# Reading a nanobody interface on an aspartic protease

The surface this nanobody covers is a patch of loops, strands and a little helix, where hydrophobic side chains mix with polar groups. It belongs to a clan AA aspartic protease from Sphingomonadales, possibly one domain of it.

Target: MKRAIVILSALVTSTGCEQLPGGANRTVEYRPTESGTVDHALCLLGFTAVPMREVSTGHHLAEATINGQTASFVIDTGANVSVIDNAYAERFGLEPSADVLSRLGARSIAGAGKAQQASIDTFVIGPVTIRQETIVSADLGQMLSALGQATNSDVAGIIGQDVLTEHRAVIDVSRSMLHLIAEDTDPAPVPAVQCSAESNV

Starting nanobody: QVQLVESGGGLVQPGGSLRLSCAASGSIAMFNILGWYRQAPGEQRESVASMIFRAPNEYADSVKGRFTISRDNAKNTVALQMNSLKPEDTAVYYCHAFLRLLEFKRNYWGQGTQVTVSS

Computed backbone of the complex, before any changes:
């Protein structure tokens, strides 16, 4: 059995919940100390909880910070990779990947080709550092714009299987909670005291 | 907008080989299916070979063992190696990509490249 150390029992402040305009009226409290709950079981296994919000369209959004800039992202288990909308690439300061730049003929070979993979310096979901050094950018059309209007928020992209698999995501749809492990290792028990002190807020 | 551009078609004798290439204007990592279709005159377009996310490659029965699909993520290209070509392989070959993001589903097609197998 490989062990994972809980990096953070995330103290996600209540202010994050207030920043979800147009969301559901359901208030879901993170309960890592309550025996018999998913929150408790996952906390004991070293998962960090990240709140999502379910919006009126049925989508689940989580906030992520890329290169110091925060925006909302749709959690999509059906997407192969995480994708940033090209409309947000400059705002996040994305640069073409070094691999792409080192191939001097790539621009001329692809004709009007765009840099579709970009380097990122930092990528954080809640308190969890995401172990991705590049990200795909693409023109996602009006789909994300329409969702942003419906939620009155900046929806900048999609979190897909590359992130979700690497961080062993558990998606609790009914409670709008995303559970992540900081490292791609088997879950391992943590001392129960780590799940008790910060959950009473 | 994703653009797909095929190359490598041409005239070849029976038993010969060709290598088709498809260059994408964007990252091919995001596509759920990458593949090749072909259409002979007067016929419907048919699937030839597909690379499917987290699944084995699939081939039409008529090309199994002769054709091999491959990809190069660094160059954003998909290739079809065609060996032991037959006159029945004469067709326009199309690069295909399928994208699913949330409820958004989109098929992308190249303009096609002609393959002619004839003596």
């Amino acid at each position: 059995m490989k062990r994972a150390i809980v990096i953070l029992s995330a103290l996600v402040t209540s202010t994050g919940c207030e920043q979800l305009p147009g969301g559901a009226n359901r208030t879901v409290e993170y309960r890592p100390t309550e025996s018999g709950t998913v929150d408790h079981a996952l906390c004991l296994l070293g998962f960090t909880a990240v709140p999502m919000r379910e919006v009126s369209t049925g989508h689940h959004l989580a906030e992520a910070t890329i290169n110091g800039q925060t925006a909302s992202f749709v959690i999509d288990t059906g997407a192969n990779v995480s994708v940033i909308d090209n409309a947000y690439a400059e705002r996040f300061g994305l640069e073409p990947s070094a691999d792409v730049l080192s191939r001097l003929g790539a621009r001329s070979i692809a004709g009007a080709g765009k840099a579709q993979q970009a380097s990122i310096d930092t990528f954080v979901i809640g308190p969890v550092t995401i172990r991705q050094e590049t990200i795909v950018s693409a023109d996602l059309g009006q789909m994300l714009s329409a969702l942003g209007q419906a939620t009155n928020s900046d929806v900048a992209g999609i979190i897909g299987q590359d992130v979700l698999t690497e961080h062993r995501a558990v998606i609790d749809v009914s409670r709008s909670m995303l559970h992540l492990i900081a490292e791609d290792t088997d879950p391992a028990p943590v001392p129960a005291v780590q799940c008790s002190a910060e959950s009473n807020v | 907008q994703v653009q797909l551009v095929e190359s490598g078609g041409g005239l070849v004798q029976p038993g010969g080989s060709l290598r088709l290439s498809c260059a994408a204007s964007g990252s091919i990592a995001m596509f759920n299916i990458l593949g090749w279709y072909r259409q002979a005159p007067g016929e419907q377009r048919e699937s030839v070979a597909s690379m499917i996310f987290r699944a084995p490659n699939e081939y039409a029965d008529s090309v199994k063992g002769r054709f091999t699909i491959s990809r190069d993520n660094a160059k954003n290209t998909v290739a079809l190696q065609m060996n032991s070509l037959k006159p029945e392989d004469t067709a326009v070959y199309y690069c295909h990509a399928f994208l699913r993001l949330l409820e958004f589903k989109r098929n992308y097609w190249g303009q096609g490249t002609q393959v002619t197998v004839s003596s």

All structures and binding changes here come from computational modelling, and none is measured. Numbering runs sequentially along each chain, without an antibody scheme. Mutations are always in the nanobody, and each variant is compared with the baseline, the best design so far.

## Gly26→Ile and Leu101→Ala

Gly26 in CDR1 has no steady contact, while Leu101 in CDR3 packs against target Ala79, Val83, Met143 and Ile158. Claim: this variant binds better than the baseline. Agree or disagree?

Prediction: Disagree; it binds far worse. No reliable pose emerges. Alanine probably underfills the hydrophobic site, though either mutation could contribute.

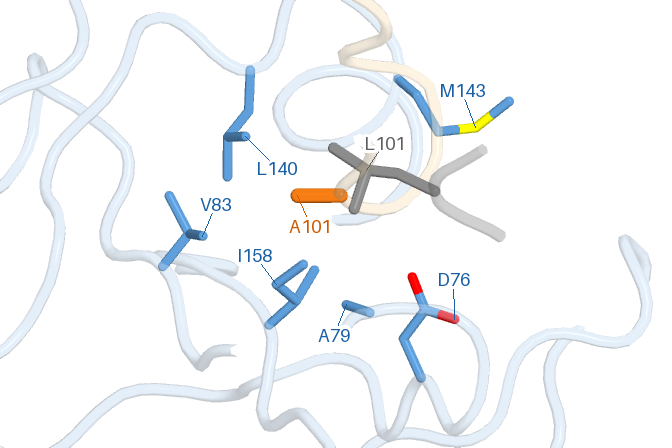
Leu101→Ala near target Ala79, Val83, Met143 and Ile158, with the old side chain gray, the new one orange and target residues blue. The close-ups each come from a single predicted structure, whose polar contacts are dashed; the discussion ignores those that don't recur across predictions.

## Arg54→Leu and Leu102→Lys

Arg54 in CDR2 hydrogen-bonds to target Thr165. Leu102 in CDR3 rests against target Val74, Asp76 and Ile158, and its backbone bonds to Asp76. Might this variant bind more poorly?

Prediction: Yes, much poorer binding is expected. Its placement is uncertain. Leucine cannot replace arginine's hydrogen bond, and lysine brings charge to partly hydrophobic surroundings; either may matter.

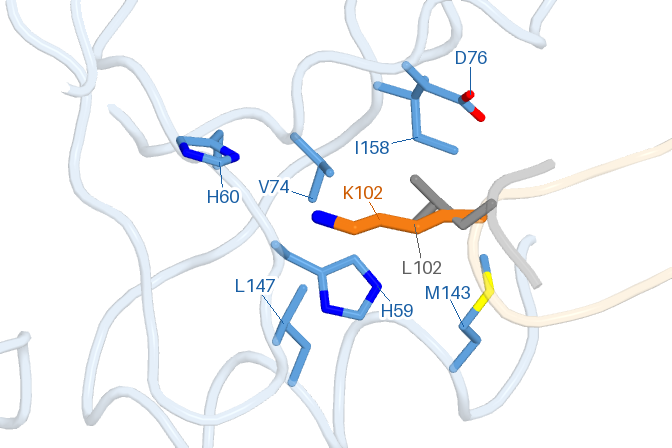
Leu102→Lys, overlaid on the baseline pose, near target Val74, Asp76 and Ile158.

## Leu101→Ala

Here Leu101 is shortened alone, in its site among target Ala79, Val83, Met143 and Ile158. Is this variant worth synthesizing for tighter binding?

Prediction: No, it probably binds worse. The model finds no dependable pose, suggesting that leucine's hydrophobic bulk matters. The earlier pair falls further, so Gly26→Ile likely adds its own cost.

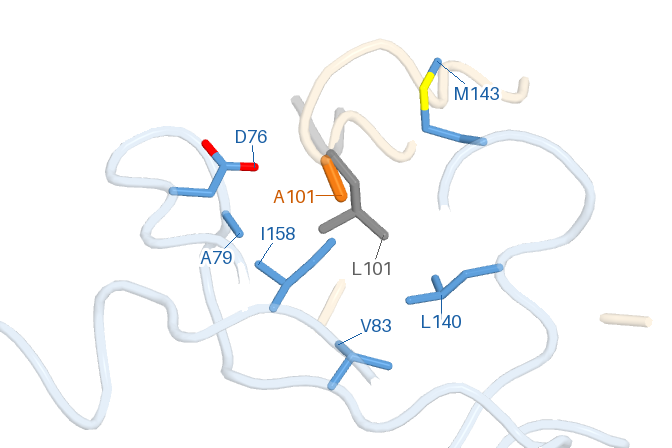
Leu101→Ala beside target Ala79, Val83, Met143 and Ile158.

## Phe104→His

Phe104 in CDR3 leans on target Met143. Imagine histidine there instead. How would affinity compare?

Prediction: Comparable affinity, roughly unchanged. Histidine also packs against Met143, so a more polar ring apparently serves as well. The baseline keeps phenylalanine.

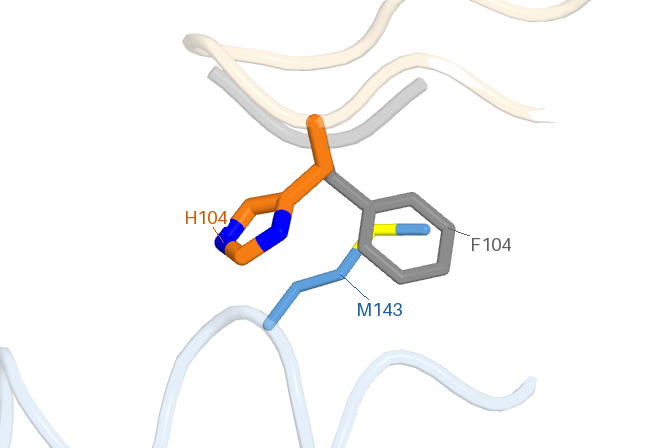
Phe104→His beside target Met143.

## Met30→Phe

Met30 in CDR1 lies against target Ala138. Can phenylalanine here be regarded as beneficial?

Prediction: No, it is detrimental. The pose becomes uncertain. Both residues are hydrophobic, so a rigid ring may simply fit less well than a flexible chain.

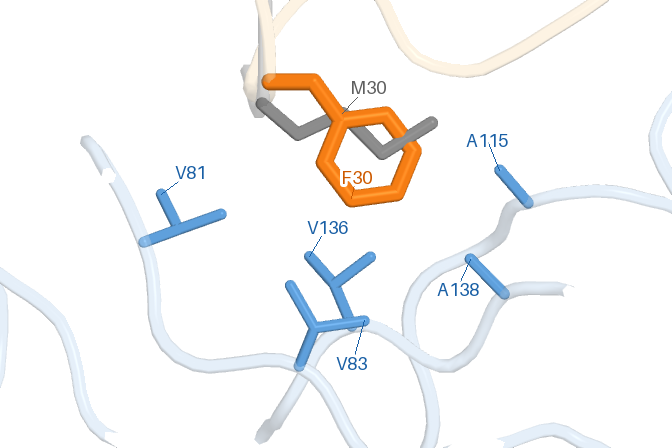
Met30→Phe near target Val81, Val136 and Ala138.

## Arg100→Pro and Leu102→Ile

Arg100 in CDR3 only grazes target Gly78 and Ala79, while Leu102 contacts target Val74, Asp76 and Ile158. Does this variant bind less or more avidly?

Prediction: Far less avidly. No clear binding arrangement appears. Proline restricts the backbone and isoleucine branches close to it, so either could distort the loop.

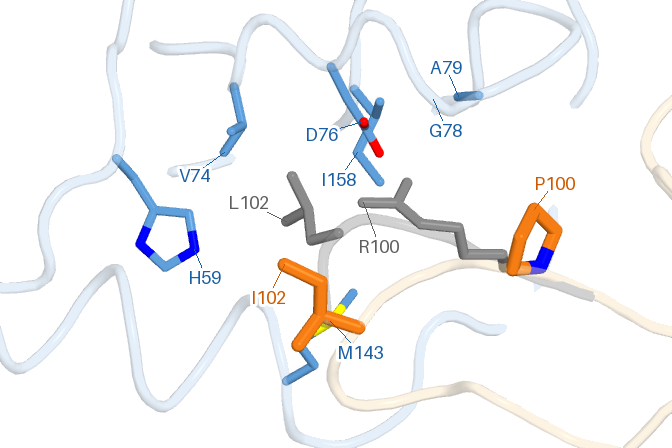
Arg100→Pro and Leu102→Ile, overlaid on the baseline pose, near target Asp76, Gly78 and Ala79.

## Leu101→Val and Leu102→Ser

Both leucines touch target Ile158, with Leu101 also reaching Met143 and Leu102 reaching Val74. Claim: this variant improves on the baseline. Agree or disagree?

Prediction: Disagree; it binds much worse. There is no trustworthy pose. Valine may be too short at 101, echoing alanine, but serine's share cannot be separated.

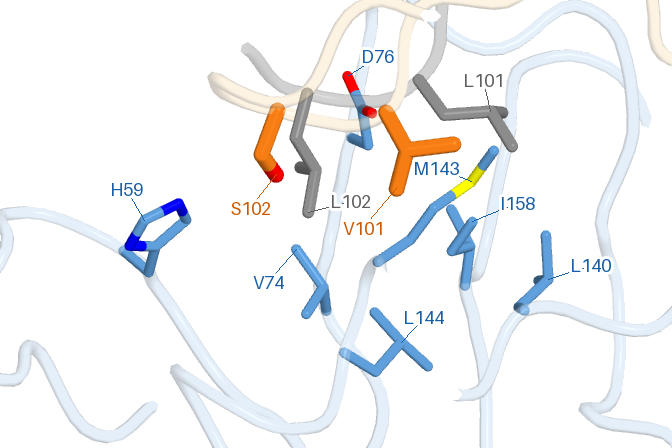
Leu101→Val and Leu102→Ser near target Val74, Met143 and Ile158.

## Leu101→Glu and Glu103→Arg

Leu101 occupies its hydrophobic site, and Glu103 in CDR3 hydrogen-bonds to target His59. Might this variant bind more poorly?

Prediction: Yes, far poorer binding is expected. The model cannot place it reliably. Burying glutamate is probably costly, and reversing the charge beside His59 may compound that.

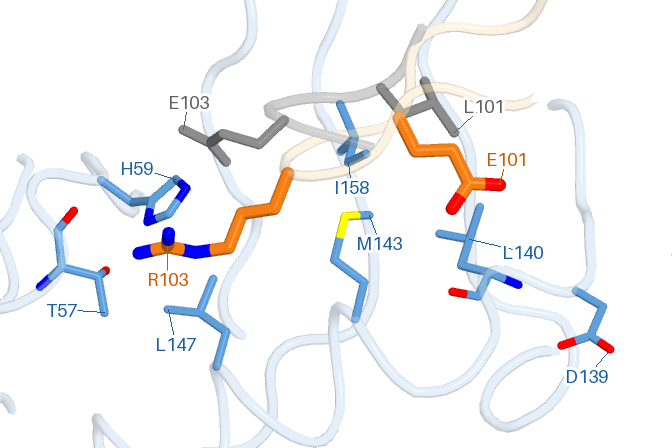
Leu101→Glu and Glu103→Arg, overlaid on the baseline pose, near target His59, Met143 and Ile158.

## Asn32→Ala and Leu101→Lys

Asn32 in CDR1 hydrogen-bonds to target Asn80 and the backbone of Gly78, while Leu101 supplies hydrophobic packing. Is this variant worth making for tighter binding?

Prediction: No, it probably binds far worse. Its pose is unresolved. Alanine lacks the bonding amide and lysine puts charge in a greasy site, so both are plausible causes.

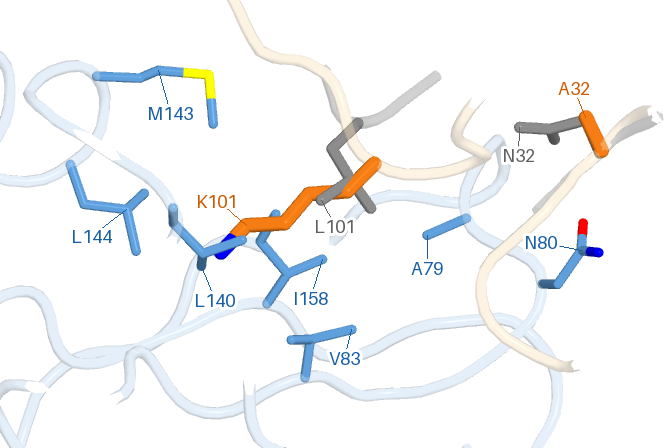
Asn32→Ala and Leu101→Lys, overlaid on the baseline pose, near target Asn80, Val83 and Ile158.

## Arg54→Val

Arg54 reaches target Thr165 with a hydrogen bond. Imagine changing only this residue to valine. How would affinity compare?

Prediction: Lower affinity than the baseline. No convincing pose results. Like leucine earlier, valine lacks the reach and polar tip that this spot seems to favor.

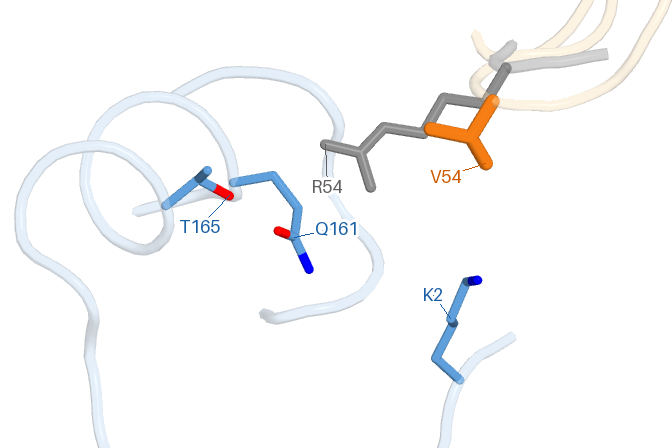
Arg54→Val near target Gln161 and Thr165.

## Ser27→Asn

Ser27 in CDR1 sits against target Gln116 and Val136. Can asparagine here be regarded as beneficial?

Prediction: Yes, strongly beneficial. Asn27 keeps the Val136 contact and hydrogen-bonds to the Gln116 backbone. Nanobody Ser25 gains a backbone hydrogen bond to Gln116, and Arg54 gains a bond to target Gln161. The longer amide probably helps seat CDR1. This variant becomes the baseline.

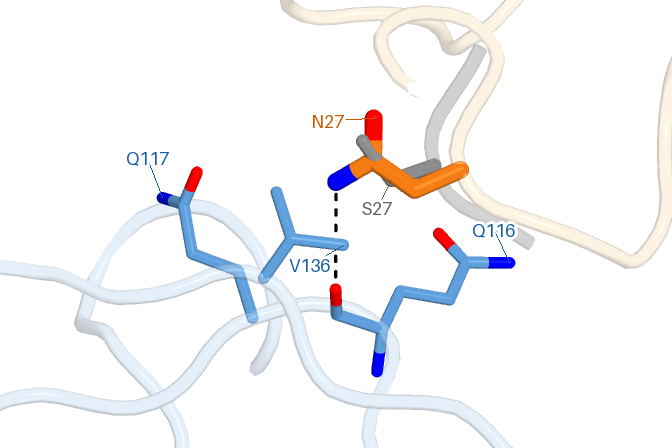
Ser27→Asn beside target Gln116, Gln117 and Val136.

## Leu102→Ala and Glu103→Gly

Leu102 packs against target Val74, Asp76 and Ile158, and Glu103 bonds to target His59. Does this variant bind less or more avidly than the new baseline?

Prediction: More avidly. Ala102 loses the packing, but its backbone hydrogen-bonds to both Asp76 and His59; Gly103 has no steady contact. Smaller residues may let the loop settle better, though neither earns the credit alone. Both carry forward.

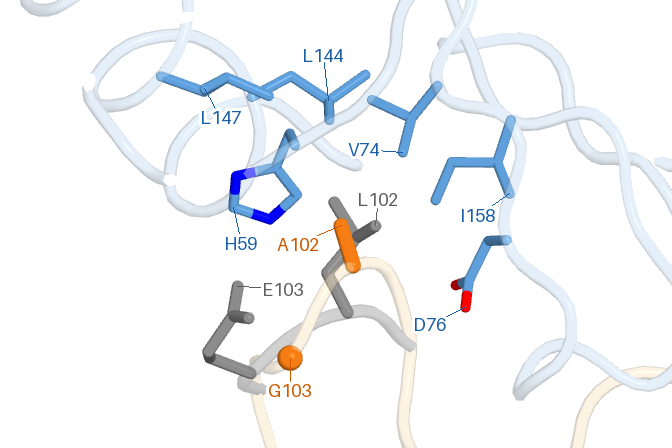
Leu102→Ala and Glu103→Gly near target His59, Val74, Asp76 and Ile158.

## Gly26→Asn and Gly103→Asp

Gly26 now brushes target Gly113 and Gln116, while Gly103 has no regular partner. Claim: this variant binds better than the baseline. Agree or disagree?

Prediction: Agree, it binds better. Asn26 additionally grazes target Ala138, and Asp103 packs against His59. Yet Leu101 loses target Ala79 and Met143, and Ala102 loses its His59 bond, so contacts do not readily explain the gain. Both mutations join the baseline.

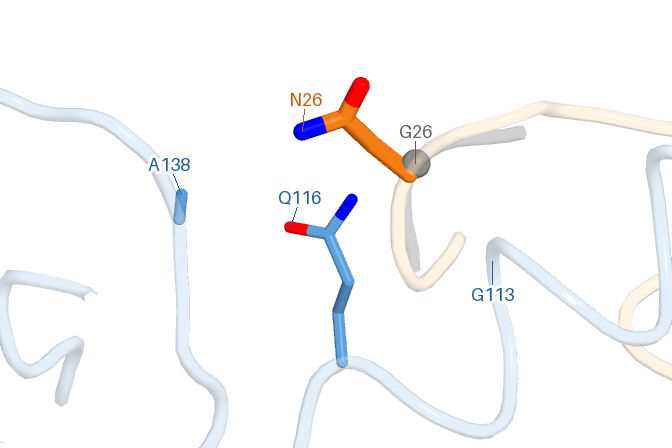
Gly26→Asn near target Gly113, Gln116 and Ala138.

## Asn26→His

Asn26 lightly touches target Gly113, Gln116 and Ala138. Might histidine here bind more poorly?

Prediction: No; binding should be similar. His26 keeps those glancing contacts and adds one with target Met143, probably too slight to matter. Asparagine stays.

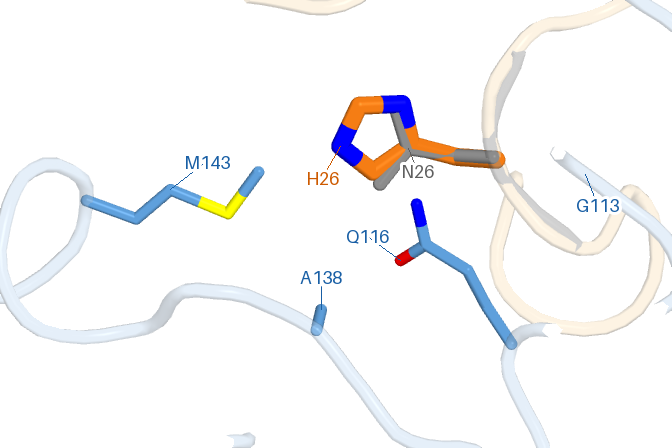
Asn26→His near target Gly113, Gln116, Ala138 and Met143.

## Asn27→His and Arg100→Phe

Asn27 now shares a backbone-to-backbone hydrogen bond with target Gly113 and packs against Val136. Arg100 skims target Gly78 and Ala79. Is this variant worth synthesizing for tighter binding?

Prediction: No, it probably binds worse. His27 packs against target Gln117 and Val136 without the Gly113 bond, and Phe100 meets Gly78. Nanobody Met30, Leu101 and Ala102 gain contacts, but framework residues Ala23 and Asn76 lose target Ala110 and Lys114, respectively. Either ring may shift the nanobody's seating.

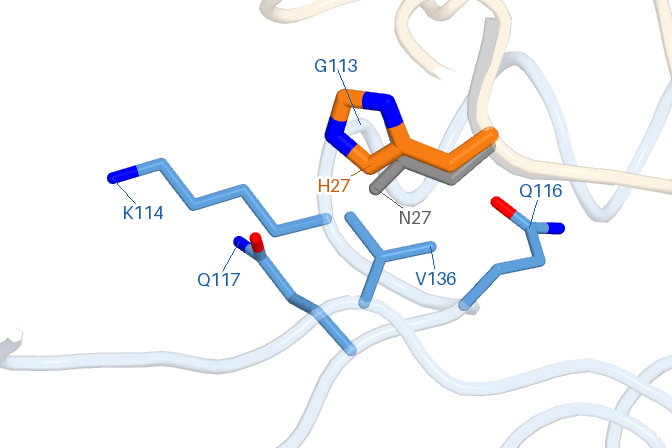
Asn27→His near target Gly113, Gln117 and Val136.

## What this target wants

The best design carries Gly26→Asn, Ser27→Asn, Leu102→Ala and Glu103→Asp. It has a confidently modelled interface and is predicted to bind far better than the start.

Final nanobody: QVQLVESGGGLVQPGGSLRLSCAASNNIAMFNILGWYRQAPGEQRESVASMIFRAPNEYADSVKGRFTISRDNAKNTVALQMNSLKPEDTAVYYCHAFLRLADFKRNYWGQGTQVTVSS

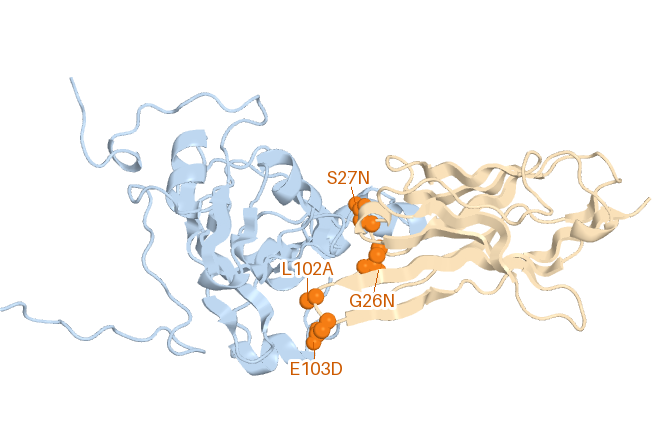
The final complex, with the target pale blue, the nanobody pale orange and side chains that differ from the start as orange spheres.

The predictions favor asparagine at nanobody position 27, flexible methionine at 30 against target Val136 and Ala138, long polar arginine at 54 toward target Gln161 and Thr165, and leucine at 101 against target Ile158. Nanobody Ala29, Phe31 and Asn32 hydrogen-bond to target Asn80, while the framework rests on target Ile109, Ala110, Gly113 and Lys114.

At 102, alanine keeps the backbone bond to target Asp76 and does well alongside glycine or aspartate at 103, though these are never tested alone. Histidine is tolerated at 26 and 104.

The predictions argue against shrinking Leu101, putting phenylalanine at 30 or replacing Arg54 with a short hydrophobic residue. Charge at 101, proline at 100 and isoleucine at 26 also look risky, although that evidence comes only from paired mutations.